User: The target is a DUF695 domain-containing protein from Aequorivita.

Target sequence: MTAKEFWDDFKDFEESLRLDMDFMGEEKKSRTFSYLCAQLDDYCLGLSPIASILGKNTNKKYVLTISCSGKMDLLLYVNRLVDMAPEIEHWEIKALVAGQIETDPNIMSEPFKSDDFSITPKDIRFTVYSWDPEKGIFDLLILLPLNLAEVDDDKLDNAFRAIFKELWGERFVGEKINCLFFTNNAIFEYDFLDLEILEVCLNSFE

Starting minibinder: MSEEKLEEIEELMREIEELLEREGNPDFAEDVFERRAEIIMELLEETGDYDKAIENLRELLRHLRRYIRQRRRR

Computed backbone of the complex, before any changes:
Amino acid sequence: MTAKEFWDDFKDFEESLRLDMDFMGEEKKSRTFSYLCAQLDDYCLGLSPIASILGKNTNKKYVLTISCSGKMDLLLYVNRLVDMAPEIEHWEIKALVAGQIETDPNIMSEPFKSDDFSITPKDIRFTVYSWDPEKGIFDLLILLPLNLAEVDDDKLDNAFRAIFKELWGERFVGEKINCLFFTNNAIFEYDFLDLEILEVCLNSFE
Amino acid sequence: MSEEKLEEIEELMREIEELLEREGNPDFAEDVFERRAEIIMELLEETGDYDKAIENLRELLRHLRRYIRQRRRR
């Protein structure tokens, strides 16, 4: 299925999708949403649609976000699909999950909970451990509070990548973040910076 | 007791150095690992704290192994 064929088909069923979203909320159990997922898979396996509503009552805007779920080798397919999207009444079409740091003033203070631990972003500091100027990717050393000292590195890695996605978005994580390392020992006196400035910090290396 | 700890430090340093040589990659990240090892040993000389040096070298080795693993799995 081509990008054009996907949008031609979407125009045929998007009203039904909006009706399902209005009555059932944004839940993924609707037949129309399942059909959307299937059509997107036929265009490019590994892409995920996210359908949401912005605004209230008569000022509703329906948003379709196309995510590659961190598979950045699929980014070309996401960009092509979104770039070829026609203007579709009632819909805003977006590539990749957006970050929330500019729209949620309390996000740095709110705990991100995992199964058996939580991370509050404002308690976290980082330093740039190394970077690859040709690829524009960064390795980070994360300074952890003591309550995270015994958490497994793979669990921490998954949690921090989810946090970075929530803060700065899917594109930021996929394009900029390479390896993450964790320490609760500040003896080395790296220039640890508050996590809040991570995006600004990494952008300054160019 | 410090003889046993010194032996462990020497073994940790040998393993770190072997991994850095075996991977044969003179990029910026590997320079950072070498510099970090040097800082750990300088701190040991200044403080005499063998336990802290062992803790820091074990962490450095864990980080280096993680770096190598992630580089290979891309």

Reply: All structures and binding effects here are computed by a model, not measured.

User: What happens on mutating the binder's arginine 69 to asparagine and glutamine 70 to isoleucine?

Reply: This variant is expected to be a weaker binder. In helix 3, Arg69 grazes the target's Asp154 and Gln70 rests against its Cys179. The mutant cannot be placed reliably, so contacts offer no explanation.

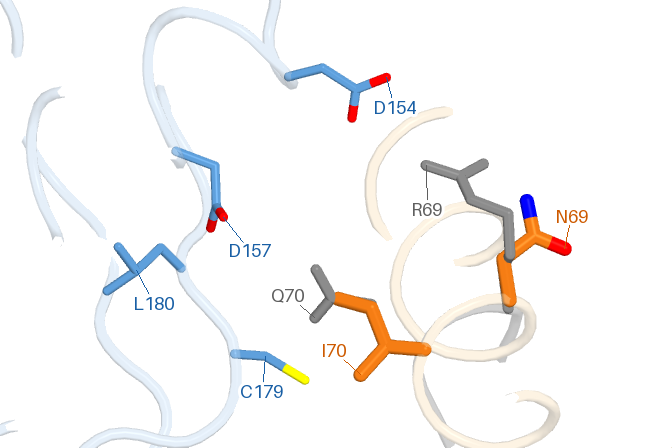
Arginine 69 to asparagine and glutamine 70 to isoleucine near Asp154 and Cys179, with old side chains gray, new ones orange and target residues blue. Here and below, any dashes link polar atoms that lie close in one sampled model; some don't hold up in repeat predictions, and the text doesn't count them.

User: And phenylalanine 33 to histidine with glutamate 59 to glutamine?

Reply: The pair is expected to reduce affinity sharply. Phe33, in helix 2, lies against the target's Tyr129 and Phe181, while Glu59, in helix 3, hydrogen-bonds to its Thr183. What replaces these contacts is unclear, as the predicted pose is uncertain.

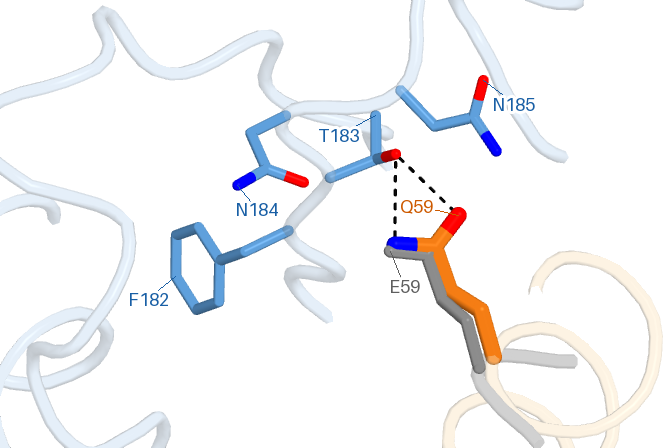
Glutamate 59 to glutamine, near the target's Thr183.

User: What about phenylalanine 33 to tyrosine with glutamate 59 to threonine?

Reply: It comes out far behind in the prediction, again without a dependable pose. Added polarity at 33 or lost charge at 59 could be responsible, but neither is tested alone.

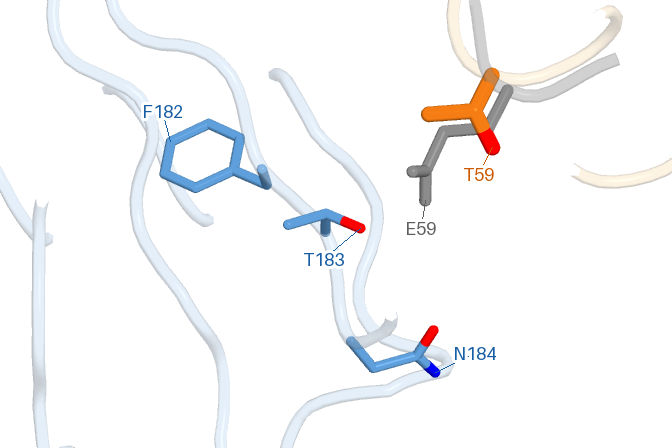
Glutamate 59 to threonine, near the target's Thr183.

User: Valine 32 to serine with histidine 63 to phenylalanine?

Reply: This is expected to be a stronger binder and becomes the template. His63, in helix 3, touches the target's Phe181 and hydrogen-bonds to its Phe182 backbone. Phe63 nestles among Tyr129, Leu141, Phe181 and Phe182, while the binder's Arg62 takes over the backbone bond. Ser32, in helix 2, only brushes the target's Tyr129, where valine packed. Filling the hydrophobic patch plausibly helps, though the mutations are not separated.

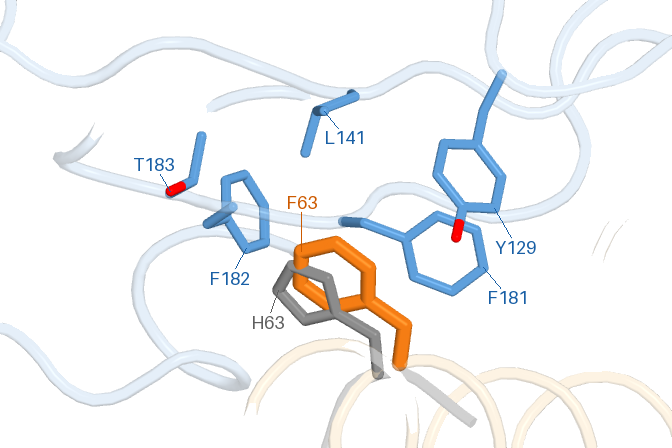
Histidine 63 to phenylalanine, among the target's Tyr129, Leu141, Phe181 and Phe182.

User: Arginine 66 to lysine?

Reply: The mutation is expected to enhance affinity and joins the template. Both helix 3 side chains touch the target's Phe181 and hydrogen-bond to its Leu180 backbone. Arginine forms salt bridges with the target's Asp154 and Asp157, lysine with Asp153 and Asp157. The more compact positive group may fit this acidic site better.

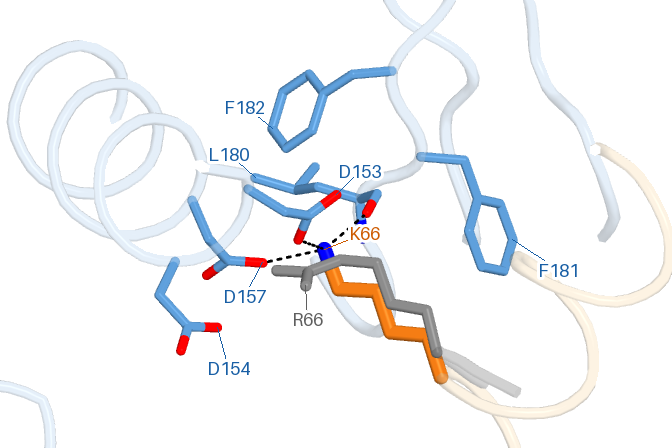
Arginine 66 to lysine, beside the target's Asp153, Asp154 and Asp157.

User: Asparagine 56 to serine with lysine 66 to aspartate?

Reply: The variant falls behind the template in the prediction. Asp66 gives up the salt bridges and sets a negative charge beside the target's Asp153, probably causing repulsion. Ser56, also in helix 3, loses asparagine's hydrogen bond to the target's Asn185 and its contact with Phe188, which may contribute.

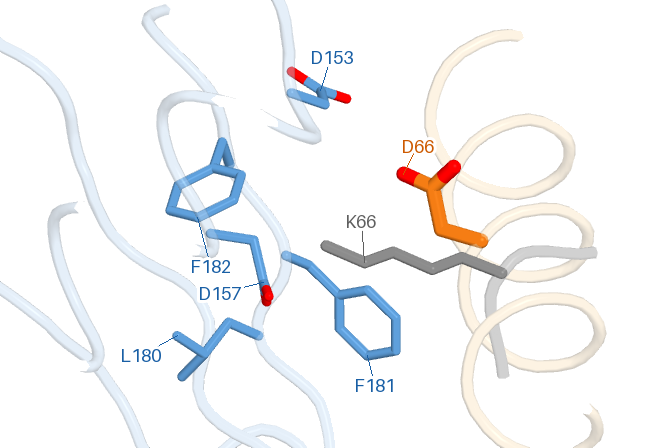
Lysine 66 to aspartate, near the target's Asp153 and Asp157.

User: Lysine 52 to glutamine?

Reply: Predicted affinity is essentially unchanged, so the template stays. Lys52, in helix 3, leans on the target's Ile187, whereas glutamine finds no lasting partner. That contact seems dispensable.

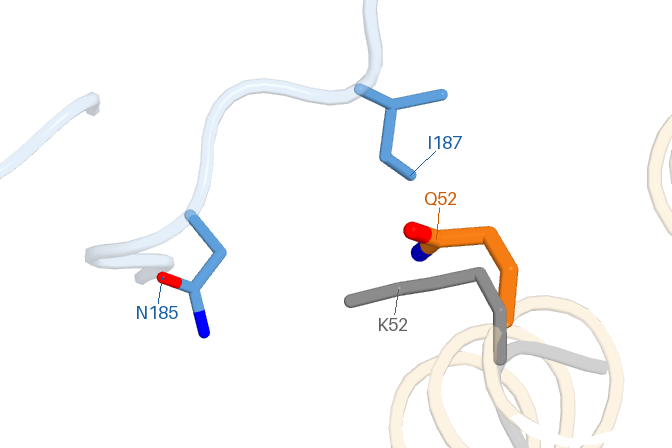
Lysine 52 to glutamine, near the target's Asn185 and Ile187.

User: Leucine 43 to arginine with glutamine 70 to phenylalanine?

Reply: This pair comes out ahead in the prediction and is carried forward. In helix 2, Arg43 reaches the target's Phe188, where leucine had no consistent contact. Phe70 covers the target's Asn178 as well as the Cys179 that glutamine touched. Either larger side chain could help by extending the interface.

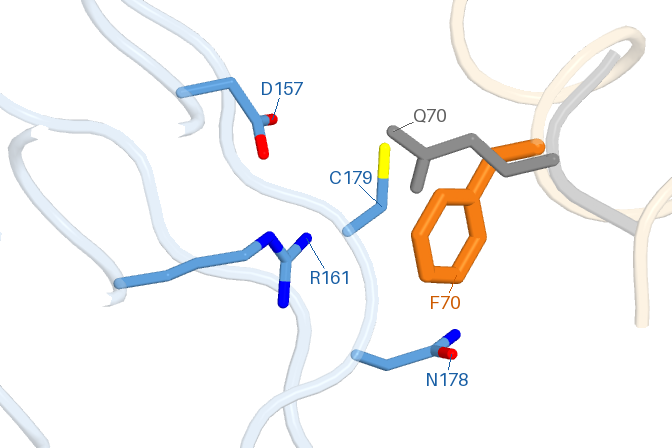
Glutamine 70 to phenylalanine, by the target's Asn178 and Cys179.

User: Arginine 36 to leucine with phenylalanine 70 to leucine?

Reply: Together they are expected to reduce affinity. Arg36, in helix 2, hydrogen-bonds to the target's Tyr190 and Tyr129 backbone. Leucine touches both residues and Phe188 but cannot make those bonds. Leu70 keeps phenylalanine's partners with a smaller surface. The missing hydrogen bonds are a plausible cause, though not an isolated one.

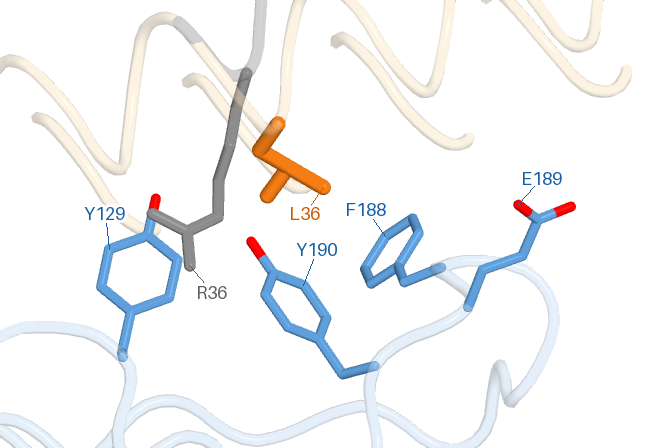
Arginine 36 to leucine, near the target's Tyr129, Phe188 and Tyr190.

User: Arginine 43 to phenylalanine with lysine 66 to tyrosine?

Reply: A weaker binder is expected. Phe43 preserves the contact with the target's Phe188. Tyr66 still meets the target's Cys179 and Phe181 but forfeits the salt bridges and the Leu180 backbone bond, suggesting that packing cannot replace positive charge here.

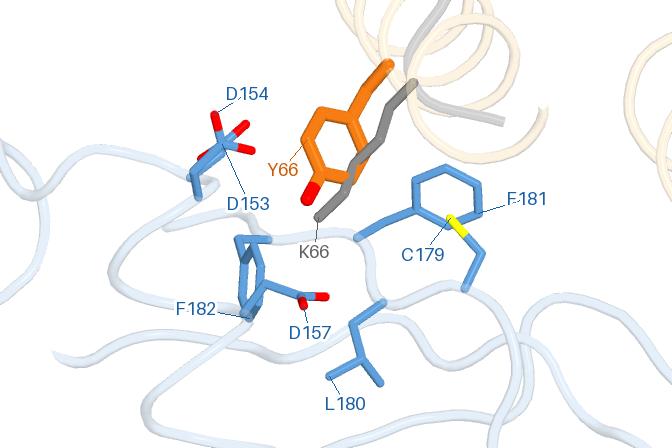
Lysine 66 to tyrosine, by the target's Asp153, Asp157, Cys179 and Phe181.

User: Phenylalanine 28 to proline?

Reply: It comes out about level in the prediction and is not adopted. From a binder loop, Phe28 spreads across the target's Ser130, Trp131, Asp132 and Asp139. Proline keeps only Asp132, so this largely polar surface apparently gains little from the ring.

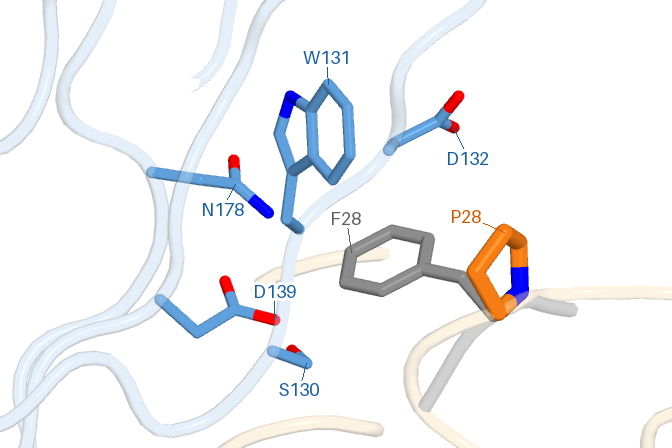
Phenylalanine 28 to proline, near the target's Ser130, Trp131, Asp132 and Asp139.

User: Glutamate 59 to tyrosine with phenylalanine 70 to aspartate?

Reply: This combination comes out behind in the prediction. Tyr59 trades the hydrogen bond with the target's Thr183 for one with Asn184, and lies against Thr183, Ile187 and Phe188. Asp70 abandons the ring's packing and brings negative charge near the target's Asp157. Repulsion, or losing the acid at 59, may outweigh the new contacts.

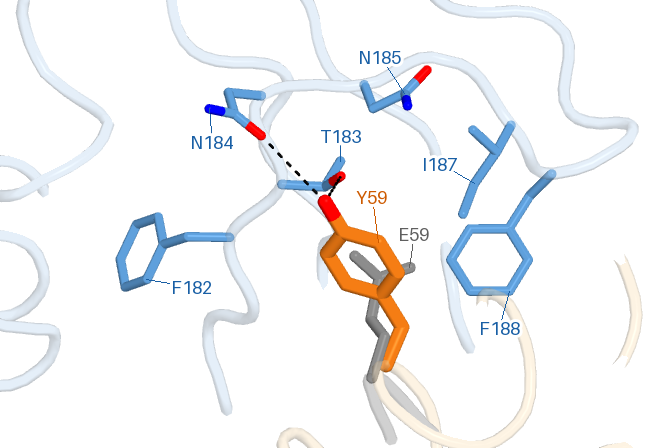
Glutamate 59 to tyrosine, among the target's Thr183, Asn184, Ile187 and Phe188.

User: Isoleucine 39 to glycine with tyrosine 67 to lysine?

Reply: The variant is expected to be a stronger binder and takes over as the template. In helix 3, Lys67 retains tyrosine's contact with the target's Phe181, adds Cys179 and forms a salt bridge with Asp139. Gly39, in helix 2, drops a faint contact with the target's Glu189. The salt bridge is an appealing explanation, but glycine's share is unknown.

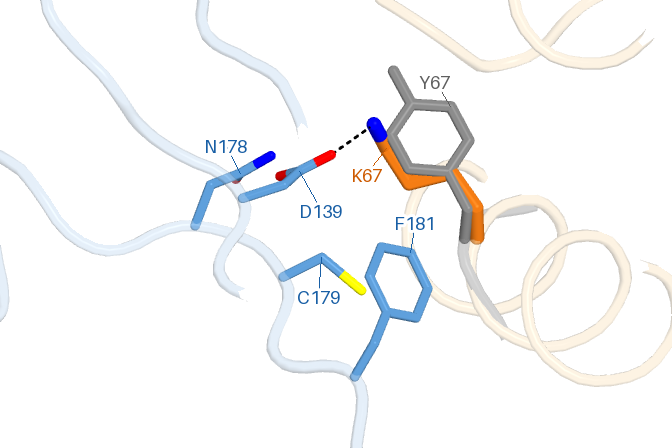
Tyrosine 67 to lysine, beside the target's Asp139, Cys179 and Phe181.

User: How does lysine 52 to glutamine fare on this template?

Reply: Little change in affinity is expected, and lysine stays. It now only skims the target's Asn185, so glutamine's lack of a stable contact gives up little.

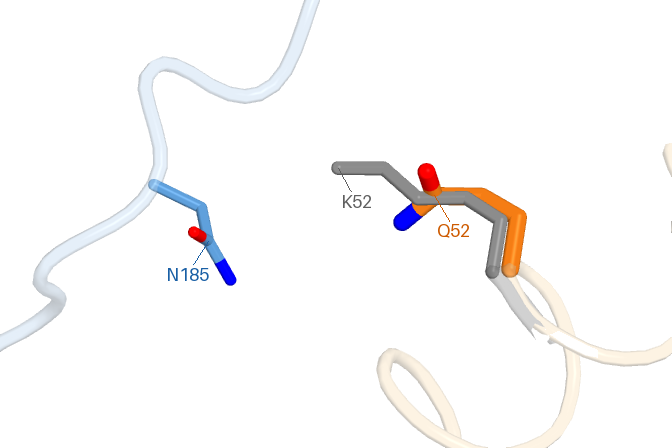
Lysine 52 to glutamine, near the target's Asn185.

User: Phenylalanine 28 to histidine?

Reply: The prediction is roughly a tie, leaving the template as it is. Histidine loses the ring's contacts with the target's Ser130 to Asp132, Ile137 and Asp139, while the binder's Asp31 and Phe33 meet the target's Ser130 and Tyr129, respectively. As with proline, the ring appears replaceable.

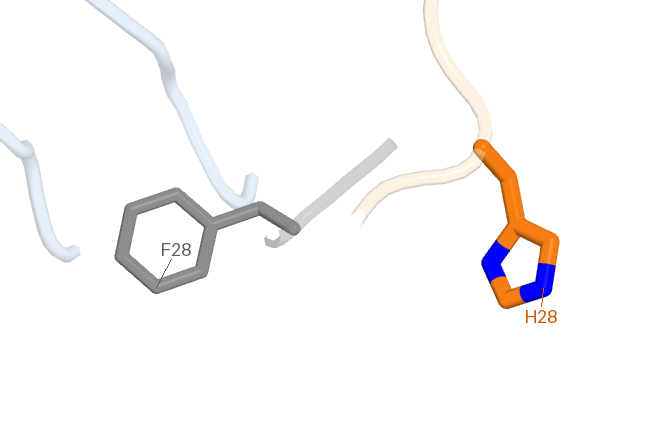
Phenylalanine 28 to histidine, with the old binder overlaid on the new pose and no target residue close enough to draw.

User: Lysine 52 to glutamine with glutamate 59 to aspartate?

Reply: This is expected to bind about as well as the template and is not kept. Gln52 hydrogen-bonds to the target's Asn185, which lysine only skimmed. Asp59 preserves the bond to the target's Thr183 and adds Asn185, while the binder's Glu55 loses that partner. The bonds seem to rearrange without net gain.

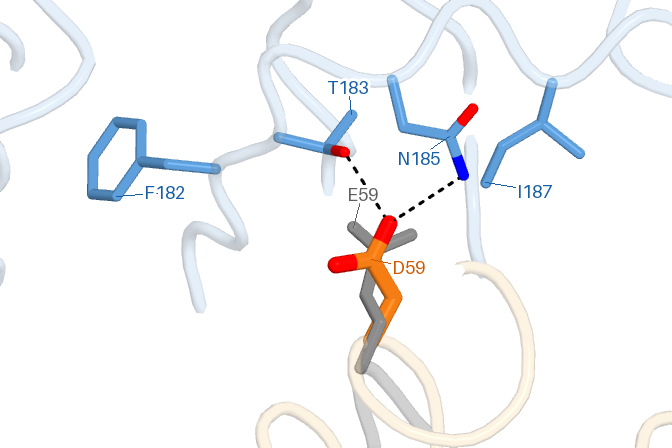
Glutamate 59 to aspartate, by the target's Thr183 and Asn185.

User: Which design is best overall, and what does this target want?

Reply: The best is the current template, carrying Ser32, Gly39, Arg43, Phe63, Lys66, Lys67 and Phe70. It is expected to be a much stronger binder than the starting design, and its interface is modelled with confidence.

Final sequence: MSEEKLEEIEELMREIEELLEREGNPDFAEDSFERRAEGIMERLEETGDYDKAIENLRELLRFLRKKIRFRRRR

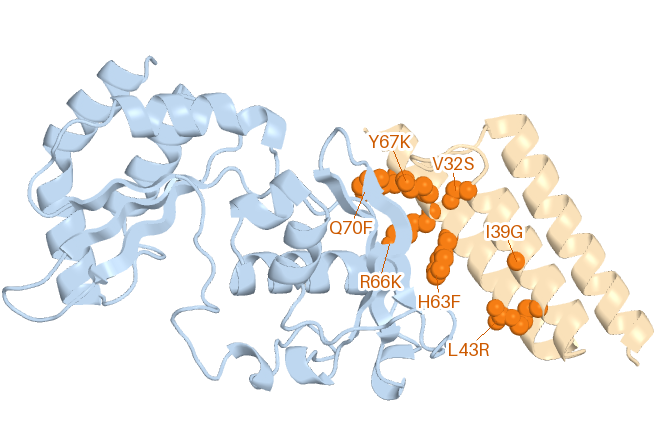
The final complex, with the target pale blue, the binder pale orange and side chains that differ from the start as orange spheres.

The predictions favor a hydrophobic center flanked by positive charges, mostly on binder helix 3. Phenylalanine at 63 suits the target's Tyr129, Leu141, Phe181 and Phe182, and another at 70 covers its Asn178 and Cys179. Lysine at 66 pairs with the target's Asp153 and Asp157, and lysine at 67 with its Asp139. Only Lys66 has a gain shown in isolation.

Around that center, they favor keeping the binder's Arg36 for hydrogen bonds to the target's Tyr129 and Tyr190, Arg43 for its eventual salt bridge with the target's Glu189, and an acid at 59 for the target's Thr183. Binder positions 28 and 52 look tolerant. The changes to avoid, judging from paired mutations, are negative charge at 66 or 70, an uncharged ring at 66, and a more polar ring at 33 combined with losing the acid at 59.